# Designing a minibinder for a HigA2-like helix-turn-helix protein

The target is a HigA2-like helix-turn-helix domain-containing protein from Bdellovibrionales.

Target sequence: MRKNTKYSSITAHNSEEIAVALGIASEVDRAFIKYKVKLSSMAVRAISNSNLTVKEIVVKSGVARSKVSAIKNGALAGISCDLFIKVITATGAKLSFKMAA

Starting binder: SKLPEYKLLPLEDYKKMSPEEFLKVVKEMTDHLVEVAEKAYGPMSEEEKEKRKKIYYNNMLEAARIGGVEGAIDYFQEQRDALEEKYNKNNQ

Co-folded model of the target and the binder:
């Protein structure tokens, strides 16, 4: 049965998704979300530290205004990792990547 | 004028929570992030606060869906750190 009555105080969709996530998150998915969350916060910081408006970031990044606005406000859902990188780059911030040993 | 603090429990304590208990935590963390955001960016209208509340809440749930409790806690911590950075720049 897919219905999860433990979550009756929240939407059925959100309840079922939480129950599944709490029970089955893989090491790969856990690592992926760790990196995506980091990219999201880096984009928030890059926008915050820039003197650029949302409009200027839209022009420079080619990312839709609604997505740029959502990224500025901390969005994660509905934003692909490539959009975070485009926005960060548009602000003039520089990303570097290192692989831990 | 000081940023409100949020005391994180050890990760294993969050992992042991029932889903219902953890959703209460997500609501508390959401409210905390909005409060910190208001300190960092200045006063917000009720509409602006509700928009941020929806974003933070839904994103912690999305992070939990993908990466479990760790994902939601990581999202909370990263967003709070970004807001604190903004706050510190404005109050240097």
């Amino acid at each position: 049965m897919r219905k999860n009555t433990k979550y009756s105080s929240i939407t059925a969709h959100n309840s079922e998704e939480i129950a599944v996530a709490l029970g089955i998150a893989s090491e790969v998915d856990r690592a992926f979300i760790k990196y995506k969350v980091k990219l999201s916060s880096m984009a928030v910081r890059a926008i915050s530290n820039s003197n650029l408006t949302v409009k200027e970031i839209v022009v420079k990044s080619g990312v839709a205004r609604s997505k740029v606005s959502a990224i500025k406000n901390g969005a994660l859902a509905g934003i692909s990792c490539d959009l975070f990188i485009k926005v960060i780059t548009a602000t003039g911030a520089k990303l570097s990547f290192k692989m831990a040993a | 004028s000081k940023l409100p603090e949020y005391k994180l429990l050890p990760l294993e304590d969050y992992k042991k929570m029932s889903p219902e208990e953890f959703l209460k935590v997500v609501k508390e963390m959401t409210d905390h992030l909005v409060e910190v955001a208001e300190k960092a960016y200045g006063p917000m209208s009720e509409e602006e606060k509700e928009k941020r509340k929806k974003i933070y809440y839904n994103n912690m749930l999305e992070a939990a869906r993908i990466g479990g409790v760790e994902g939601a806690i990581d999202y909370f911590q990263e967003q709070r750190d970004a807001l604190e950075e903004k706050y510190n720049k404005n109050n240097q």

Every structure and binding outcome here is a computational prediction, and none comes from an experiment.

## Where the binder's helices 3 and 4 meet

Round 1. What does L61Y+G67K+V69Q do to the starting binder, our initial baseline?

Prediction: It is expected to be a far weaker binder, with no reliable bound arrangement. In the baseline, L61 rests on target N14 and I18, V69 on target L22, and G67 just grazes target A25, D29, R30 and I33. Lysine may crowd that narrow spot, though the other substitutions also disturb packing residues.

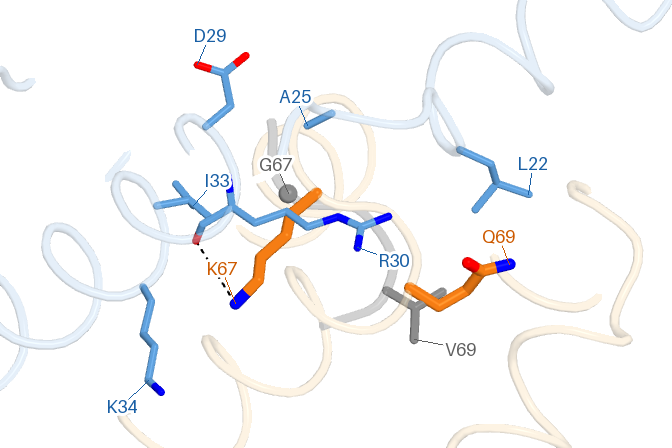
G67K and V69Q near target L22, A25, R30 and I33, with old side chains gray, new ones orange and target residues blue. Here and below, any dashes link polar atoms that lie close in one sampled model; the text goes by what most predictions agree on, which may be fewer bonds.

Round 2. How does G67Y+G68Y compare?

Prediction: It scores far below the baseline and cannot be placed with confidence. Both glycines lie close to target A25, at the end of helix 3 and in the following turn. Glycine needs little room and allows tight turns, so two aromatic rings could upset either the fit or the fold.

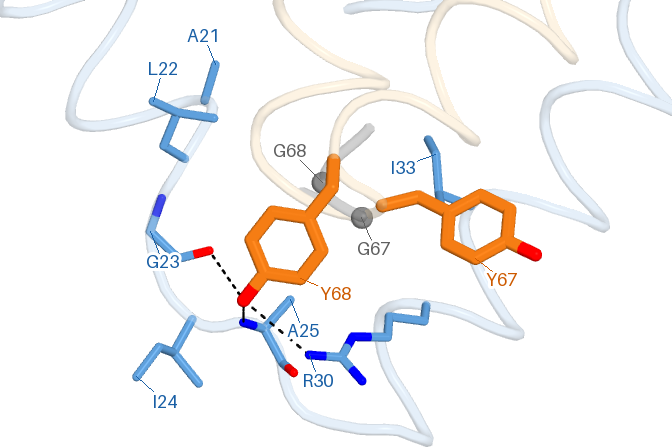
G67Y and G68Y near target A21, A25, R30 and I33.

Round 3. What follows from L23F+E70M+Y75W?

Prediction: Predicted binding is much weaker, again without a trustworthy complex. Binder L23 has no consistent target contact, but E70 forms a salt bridge with target R30, and Y75 lies against target V37 and L76 while hydrogen-bonding to the G74 backbone. Methionine lacks the charge and tryptophan the hydroxyl, and either loss could matter.

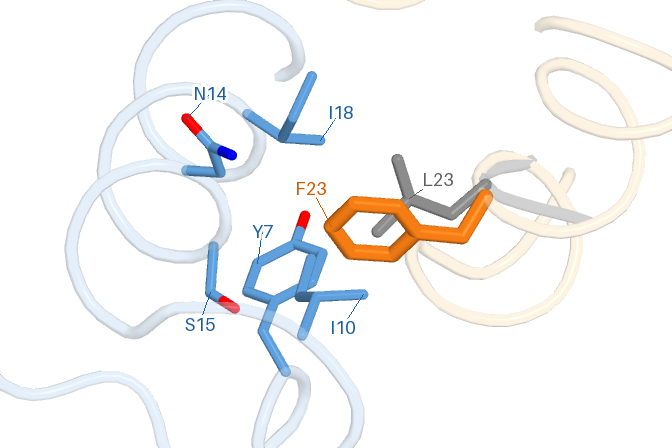
L23F laid onto the baseline's pose, near target N14, S15 and I18.

Round 4. What is the effect of G67R+E78S+D81N?

Prediction: The set is predicted to be very harmful, leaving the binding mode uncertain. Serine cannot reproduce the salt bridge from E78 to target K38, while D81 only brushes target R45. All three variants with a large residue at binder position 67 lose a dependable fit, which suggests little space there, although none changes it alone.

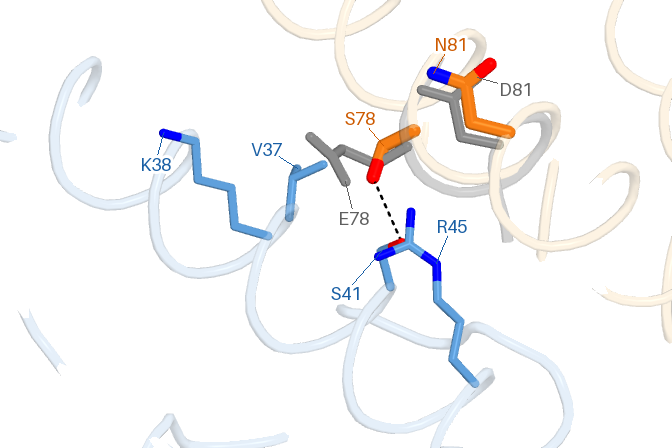
E78S and D81N near target V37, K38, S41 and R45.

## Along the binder's helices 3 and 4

Round 5. How does the binder respond to E62P+D74F+D81E?

Prediction: It is predicted to bind worse. F74 settles against target K34 and V37, and the longer E81 reaches target R45 for a salt bridge. However, P62 gives up glutamate's contact with target A77, and nearby binder N59 loses its hydrogen bond to target G74. Proline may distort helix 3 enough to outweigh the gains.

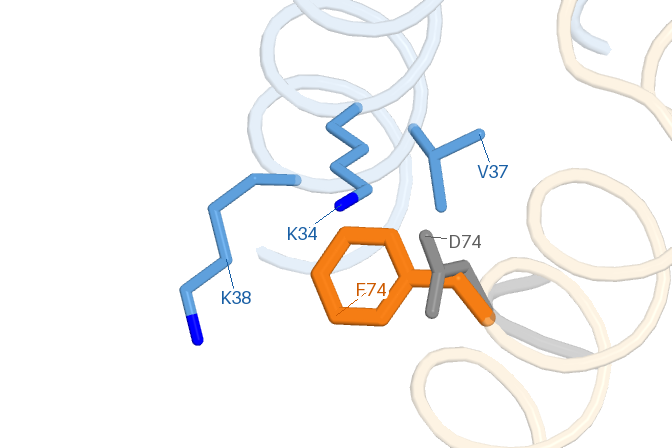
D74F beside target K34, V37 and K38.

Round 6. What happens with V69L+Y75L?

Prediction: The pair is predicted to be helpful and becomes the baseline. L69 keeps the contact with target L22 and adds a backbone hydrogen bond to target A21. L75 still covers target V37 and L76, though it cannot hydrogen-bond to G74. Elsewhere, binder E62 gains a salt bridge to target K36, while binder Q79 loses its bond to target S40. The benefit may come from this wider rearrangement.

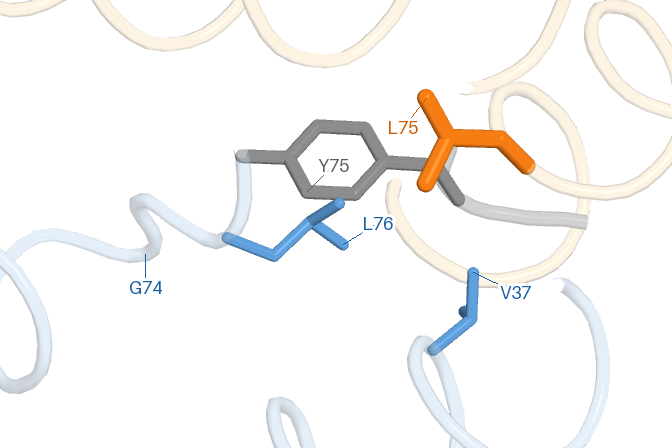
Y75L beside target V37, G74 and L76.

Round 7. Does V36A+I66M alter the outcome?

Prediction: It scores about level with the baseline, which stays. Binder position 36 makes no regular target contact with either residue. Methionine at 66 meets the same target D29, F32 and I33 as isoleucine, so this largely nonpolar patch appears to accept both shapes.

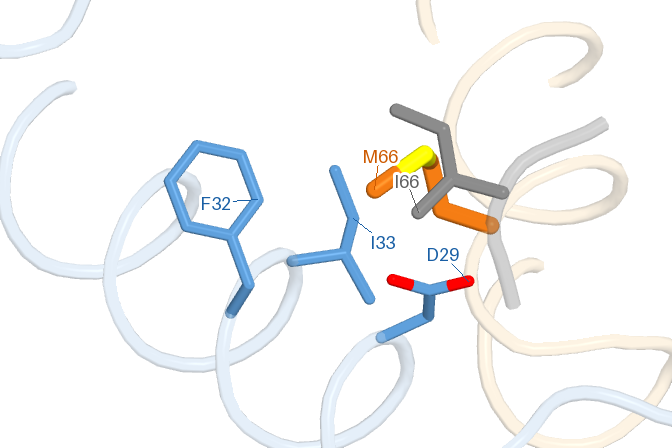
I66M beside target D29, F32 and I33.

Round 8. What does N59S+I66M+L69P do?

Prediction: This design is expected to be a stronger binder and replaces the baseline. S59 retains asparagine's hydrogen bonds to the backbone of target L76 and A77 but drops the one to G74. M66 lies on target F32 and I33, while P69 leaves target L22. The binder shifts, pairing E78 with target R45 and restoring the bond from Q79 to target S40. The shorter serine or rigid proline may permit this seating, but neither is tested alone.

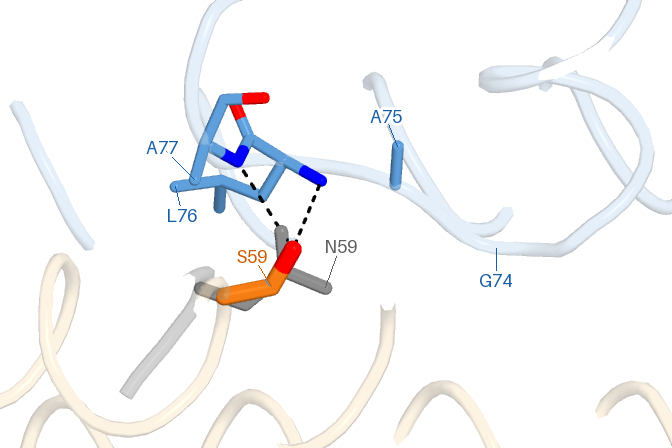
N59S beside target G74, A75, L76 and A77.

## The rim and the target's K38–N49 face

Round 9. Where does Y57K+L61Y leave the design?

Prediction: The pair is predicted to be harmless, with no gain, and is not kept. In this pose L61 only skims target E16, and neither new side chain holds a target contact. This tolerance hints that L61Y was not the main problem in round 1, although the pose has since moved.

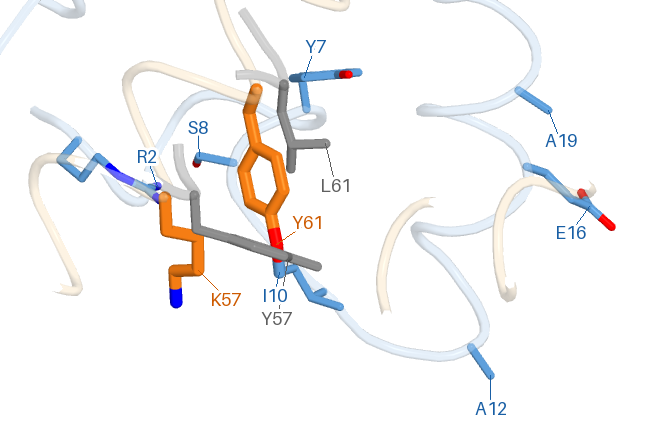
Y57K and L61Y, with target Y7, I10, A12 and E16.

Round 10. How does Y57E+A82F+E85A fare?

Prediction: It scores below the baseline. Position 57 stays clear of the target, and F82 spreads across target V44, R45 and S48, but A85 forfeits the salt bridge to R45. The binder moves, breaking the hydrogen bonds from Q79 to target S40 and from K89 to target N49. The extra packing apparently fails to repay these polar losses.

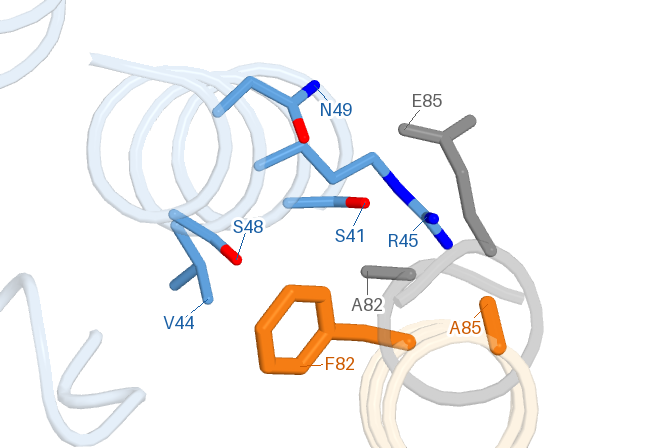
A82F and E85A near target V44, R45, S48 and N49.

Round 11. What comes of R52N+E78D+K89S?

Prediction: Predicted binding is weaker. All three side chains get shorter. N52 loses arginine's hydrogen bond to target N73, and S89 no longer reaches target N49. D78 keeps the salt bridge to target K38 but not the one to R45. Reach seems important, though the cost cannot be divided among the three.

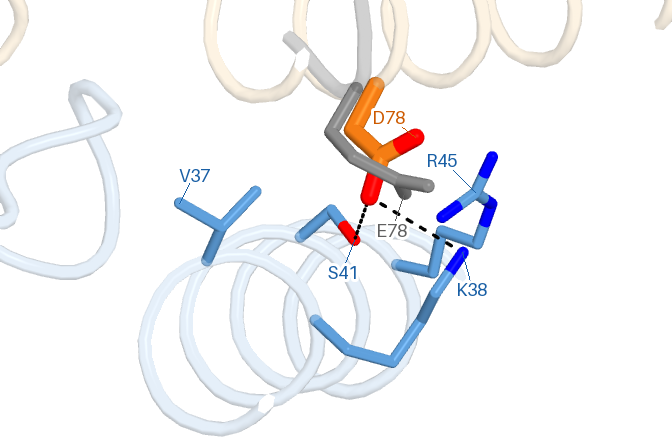
E78D beside target V37, K38, S41 and R45.

Round 12. What does P19Y+L75Y+D81G change?

Prediction: The variant is predicted to bind better and is carried forward as the baseline. Y75 recovers its hydrogen bond to the backbone of target G74 while still covering target V37 and L76. Binder Y19 and G81 make only glancing contacts, with target A12 and R45 respectively. The restored bond is a plausible contributor, but the pose also shifts, and round 6 improved while removing that same bond.

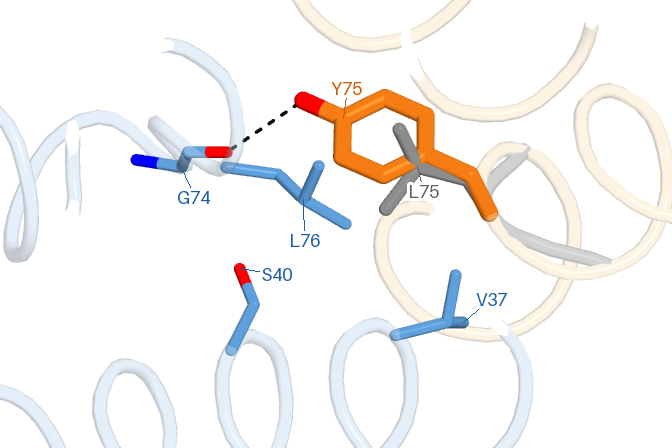
L75Y, with the old binder laid onto the new pose, near target V37, S40, G74 and L76.

## Around the target's K72–A77 stretch

Round 13. What is the result of Y14F+R52V+E62D?

Prediction: The set is predicted to be harmful. Binder position 14 remains away from the target. Valine at 52 cannot offer arginine's hydrogen bond to target N73, and the shorter D62 touches target A77 but no longer L76. As the binder shifts, I55 also leaves target G74, suggesting a looser hold on this loop.

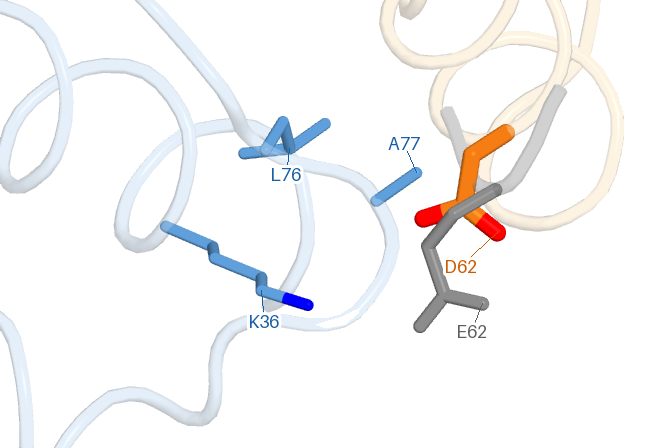
E62D near target K36, L76 and A77.

Round 14. How does S18A+Y41W+E70L compare?

Prediction: Predicted binding is essentially unchanged, so the baseline stands. Binder position 18 has no lasting target contact. The larger W41 rests against target S48 and K72, whereas L70 abandons glutamate's salt bridge to target K34. Either the gain and loss cancel, or both matter little.

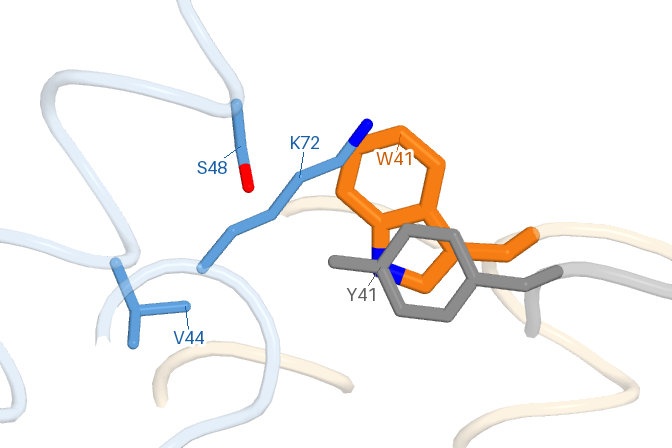
Y41W near target V44, S48 and K72.

Round 15. What happens with R52M+Y56T+M66Q?

Prediction: It is expected to be a weaker binder. M52 is long yet loses the hydrogen bond to target N73, so length alone seems insufficient. T56, like the tyrosine before it, hardly meets the target. Polar Q66 keeps only target I33 from methionine's former patch, losing D29 and F32. Every replacement of R52 accompanies a decline, though always alongside other substitutions.

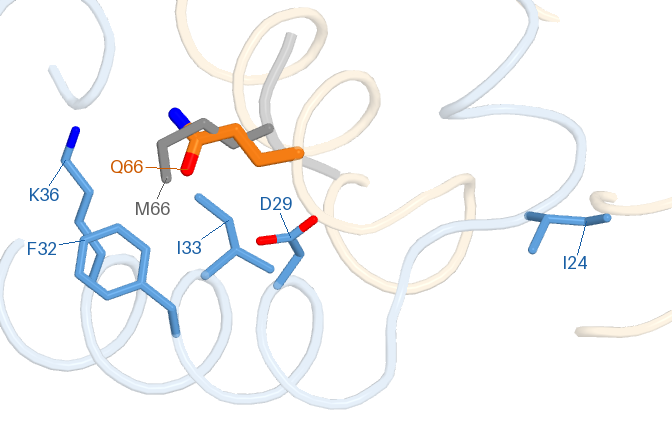
M66Q near target D29, F32 and I33.

## The binder's helix 4 and the junction of helices 1 and 2

Round 16. What does E20K+E78Y+K89M do?

Prediction: It scores about the same and is not adopted. Binder position 20 stays off the target. Y78 gives up both salt bridges but lies along target V37, K38 and S41. M89 trades a hydrogen bond to target N49 for nonpolar contact with S48 and N49. Packing can apparently stand in for polar interactions here.

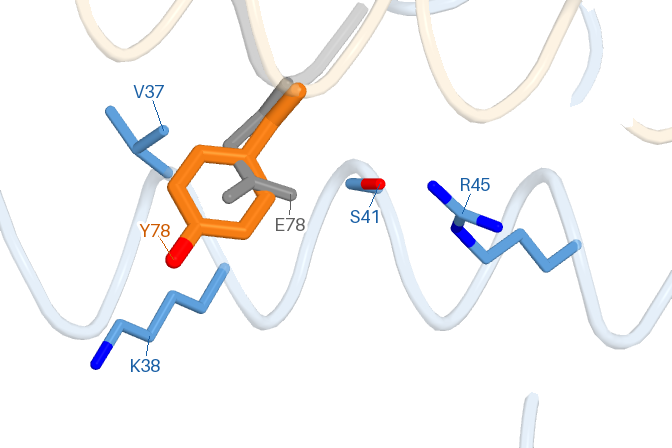
E78Y beside target V37, K38, S41 and R45.

Round 17. What follows from K16S+A64G+E78H?

Prediction: The set is predicted to be neutral, leaving the baseline in place. Binder positions 16 and 64 have no persistent target partners. H78 loses the salt bridges yet covers target V37, K38 and S41 and hydrogen-bonds to S41. Like tyrosine, it suggests that a negative charge is optional when the side chain is large enough.

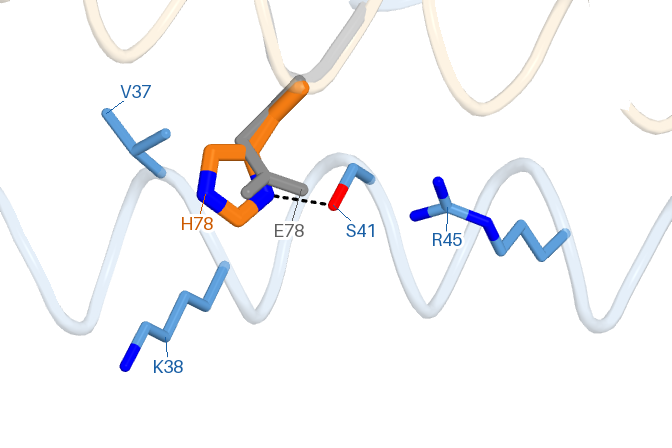
E78H beside target V37, K38, S41 and R45.

Round 18. How does Y19A+M66I+A82V fare?

Prediction: It is predicted to bind about as well and is not kept. The binder shifts, bringing its new alanine against target I18 and A19. I66 covers the same patch as methionine, and V82 adds target S41 to its contacts with V44 and R45. Lost salt bridges, from binder E70 to target K34 and binder E78 to target R45, may offset that packing.

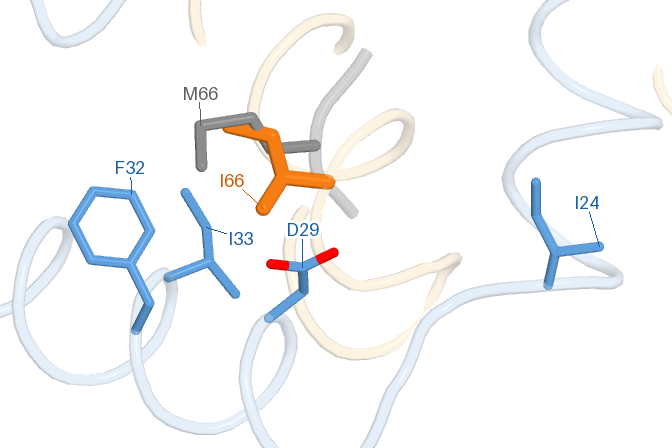
M66I near target D29, F32 and I33.

Round 19. What is the effect of K16S+Y19P?

Prediction: The pair is predicted to be harmless but no better, and the baseline remains. The pose moves, and neither new residue engages the target consistently. Since proline can return at binder position 19 without evident cost, Y19 probably contributes little to the gain in round 12.

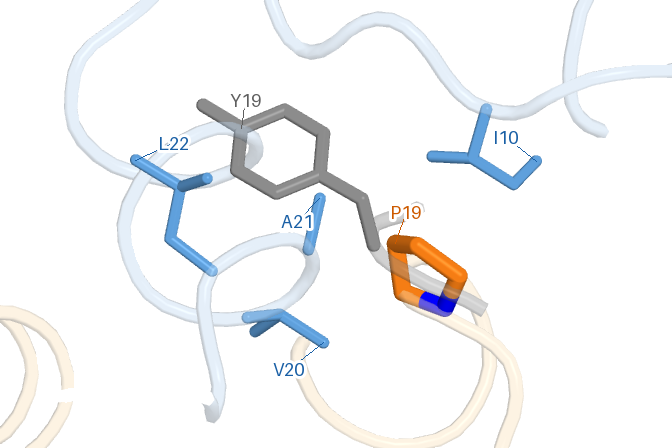
Y19P, with target I10, V20, A21 and L22.

## What this target wants from a binder

The best design is the one from round 12. It differs from the start by P19Y+N59S+I66M+V69P+D81G and is predicted to bind far better, with a confidently modelled interface.

Final sequence: SKLPEYKLLPLEDYKKMSYEEFLKVVKEMTDHLVEVAEKAYGPMSEEEKEKRKKIYYNSMLEAARMGGPEGAIDYFQEQRGALEEKYNKNNQ

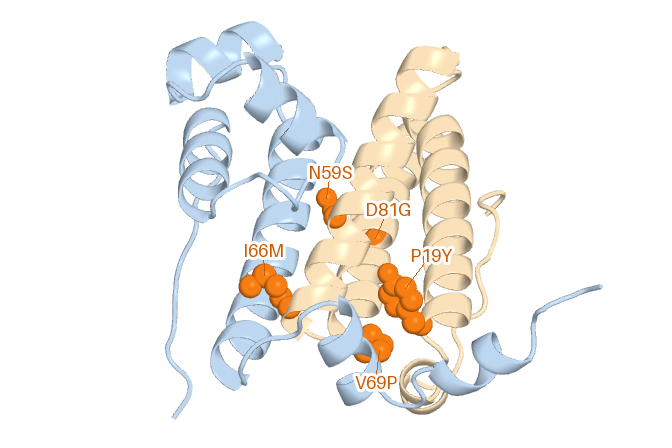
The final complex, with the target pale blue, the binder pale orange and side chains that differ from the start as orange spheres.

The binder's helices 3 and 4 carry most of the interface. On helix 3, the predictions favor R52 for hydrogen bonding to target N73, with I55 lying against the adjoining loop. They favor a small polar residue such as S59 to meet the backbone of target L76 and A77, glutamate at 62, and hydrophobic methionine or isoleucine at 66 against target F32 and I33.

On helix 4, they favor tyrosine at 75, or leucine in some settings, over target V37 and L76. Position 78 accepts glutamate, tyrosine or histidine beside target K38 and S41. The best design also pairs Q79 with target S40 and E85 with target R45. Position 82 suits alanine or valine, and 89 a long side chain that reaches target N49.

The predictions argue against bulk at binder positions 67 and 68, proline at 62, replacing R52, glutamine at 66, and shortening the side chains at 62, 78, 85 or 89. These cautions are inferred from combined substitutions. Added packing alone is a poor guide, since several variants gain it without any improvement in predicted binding.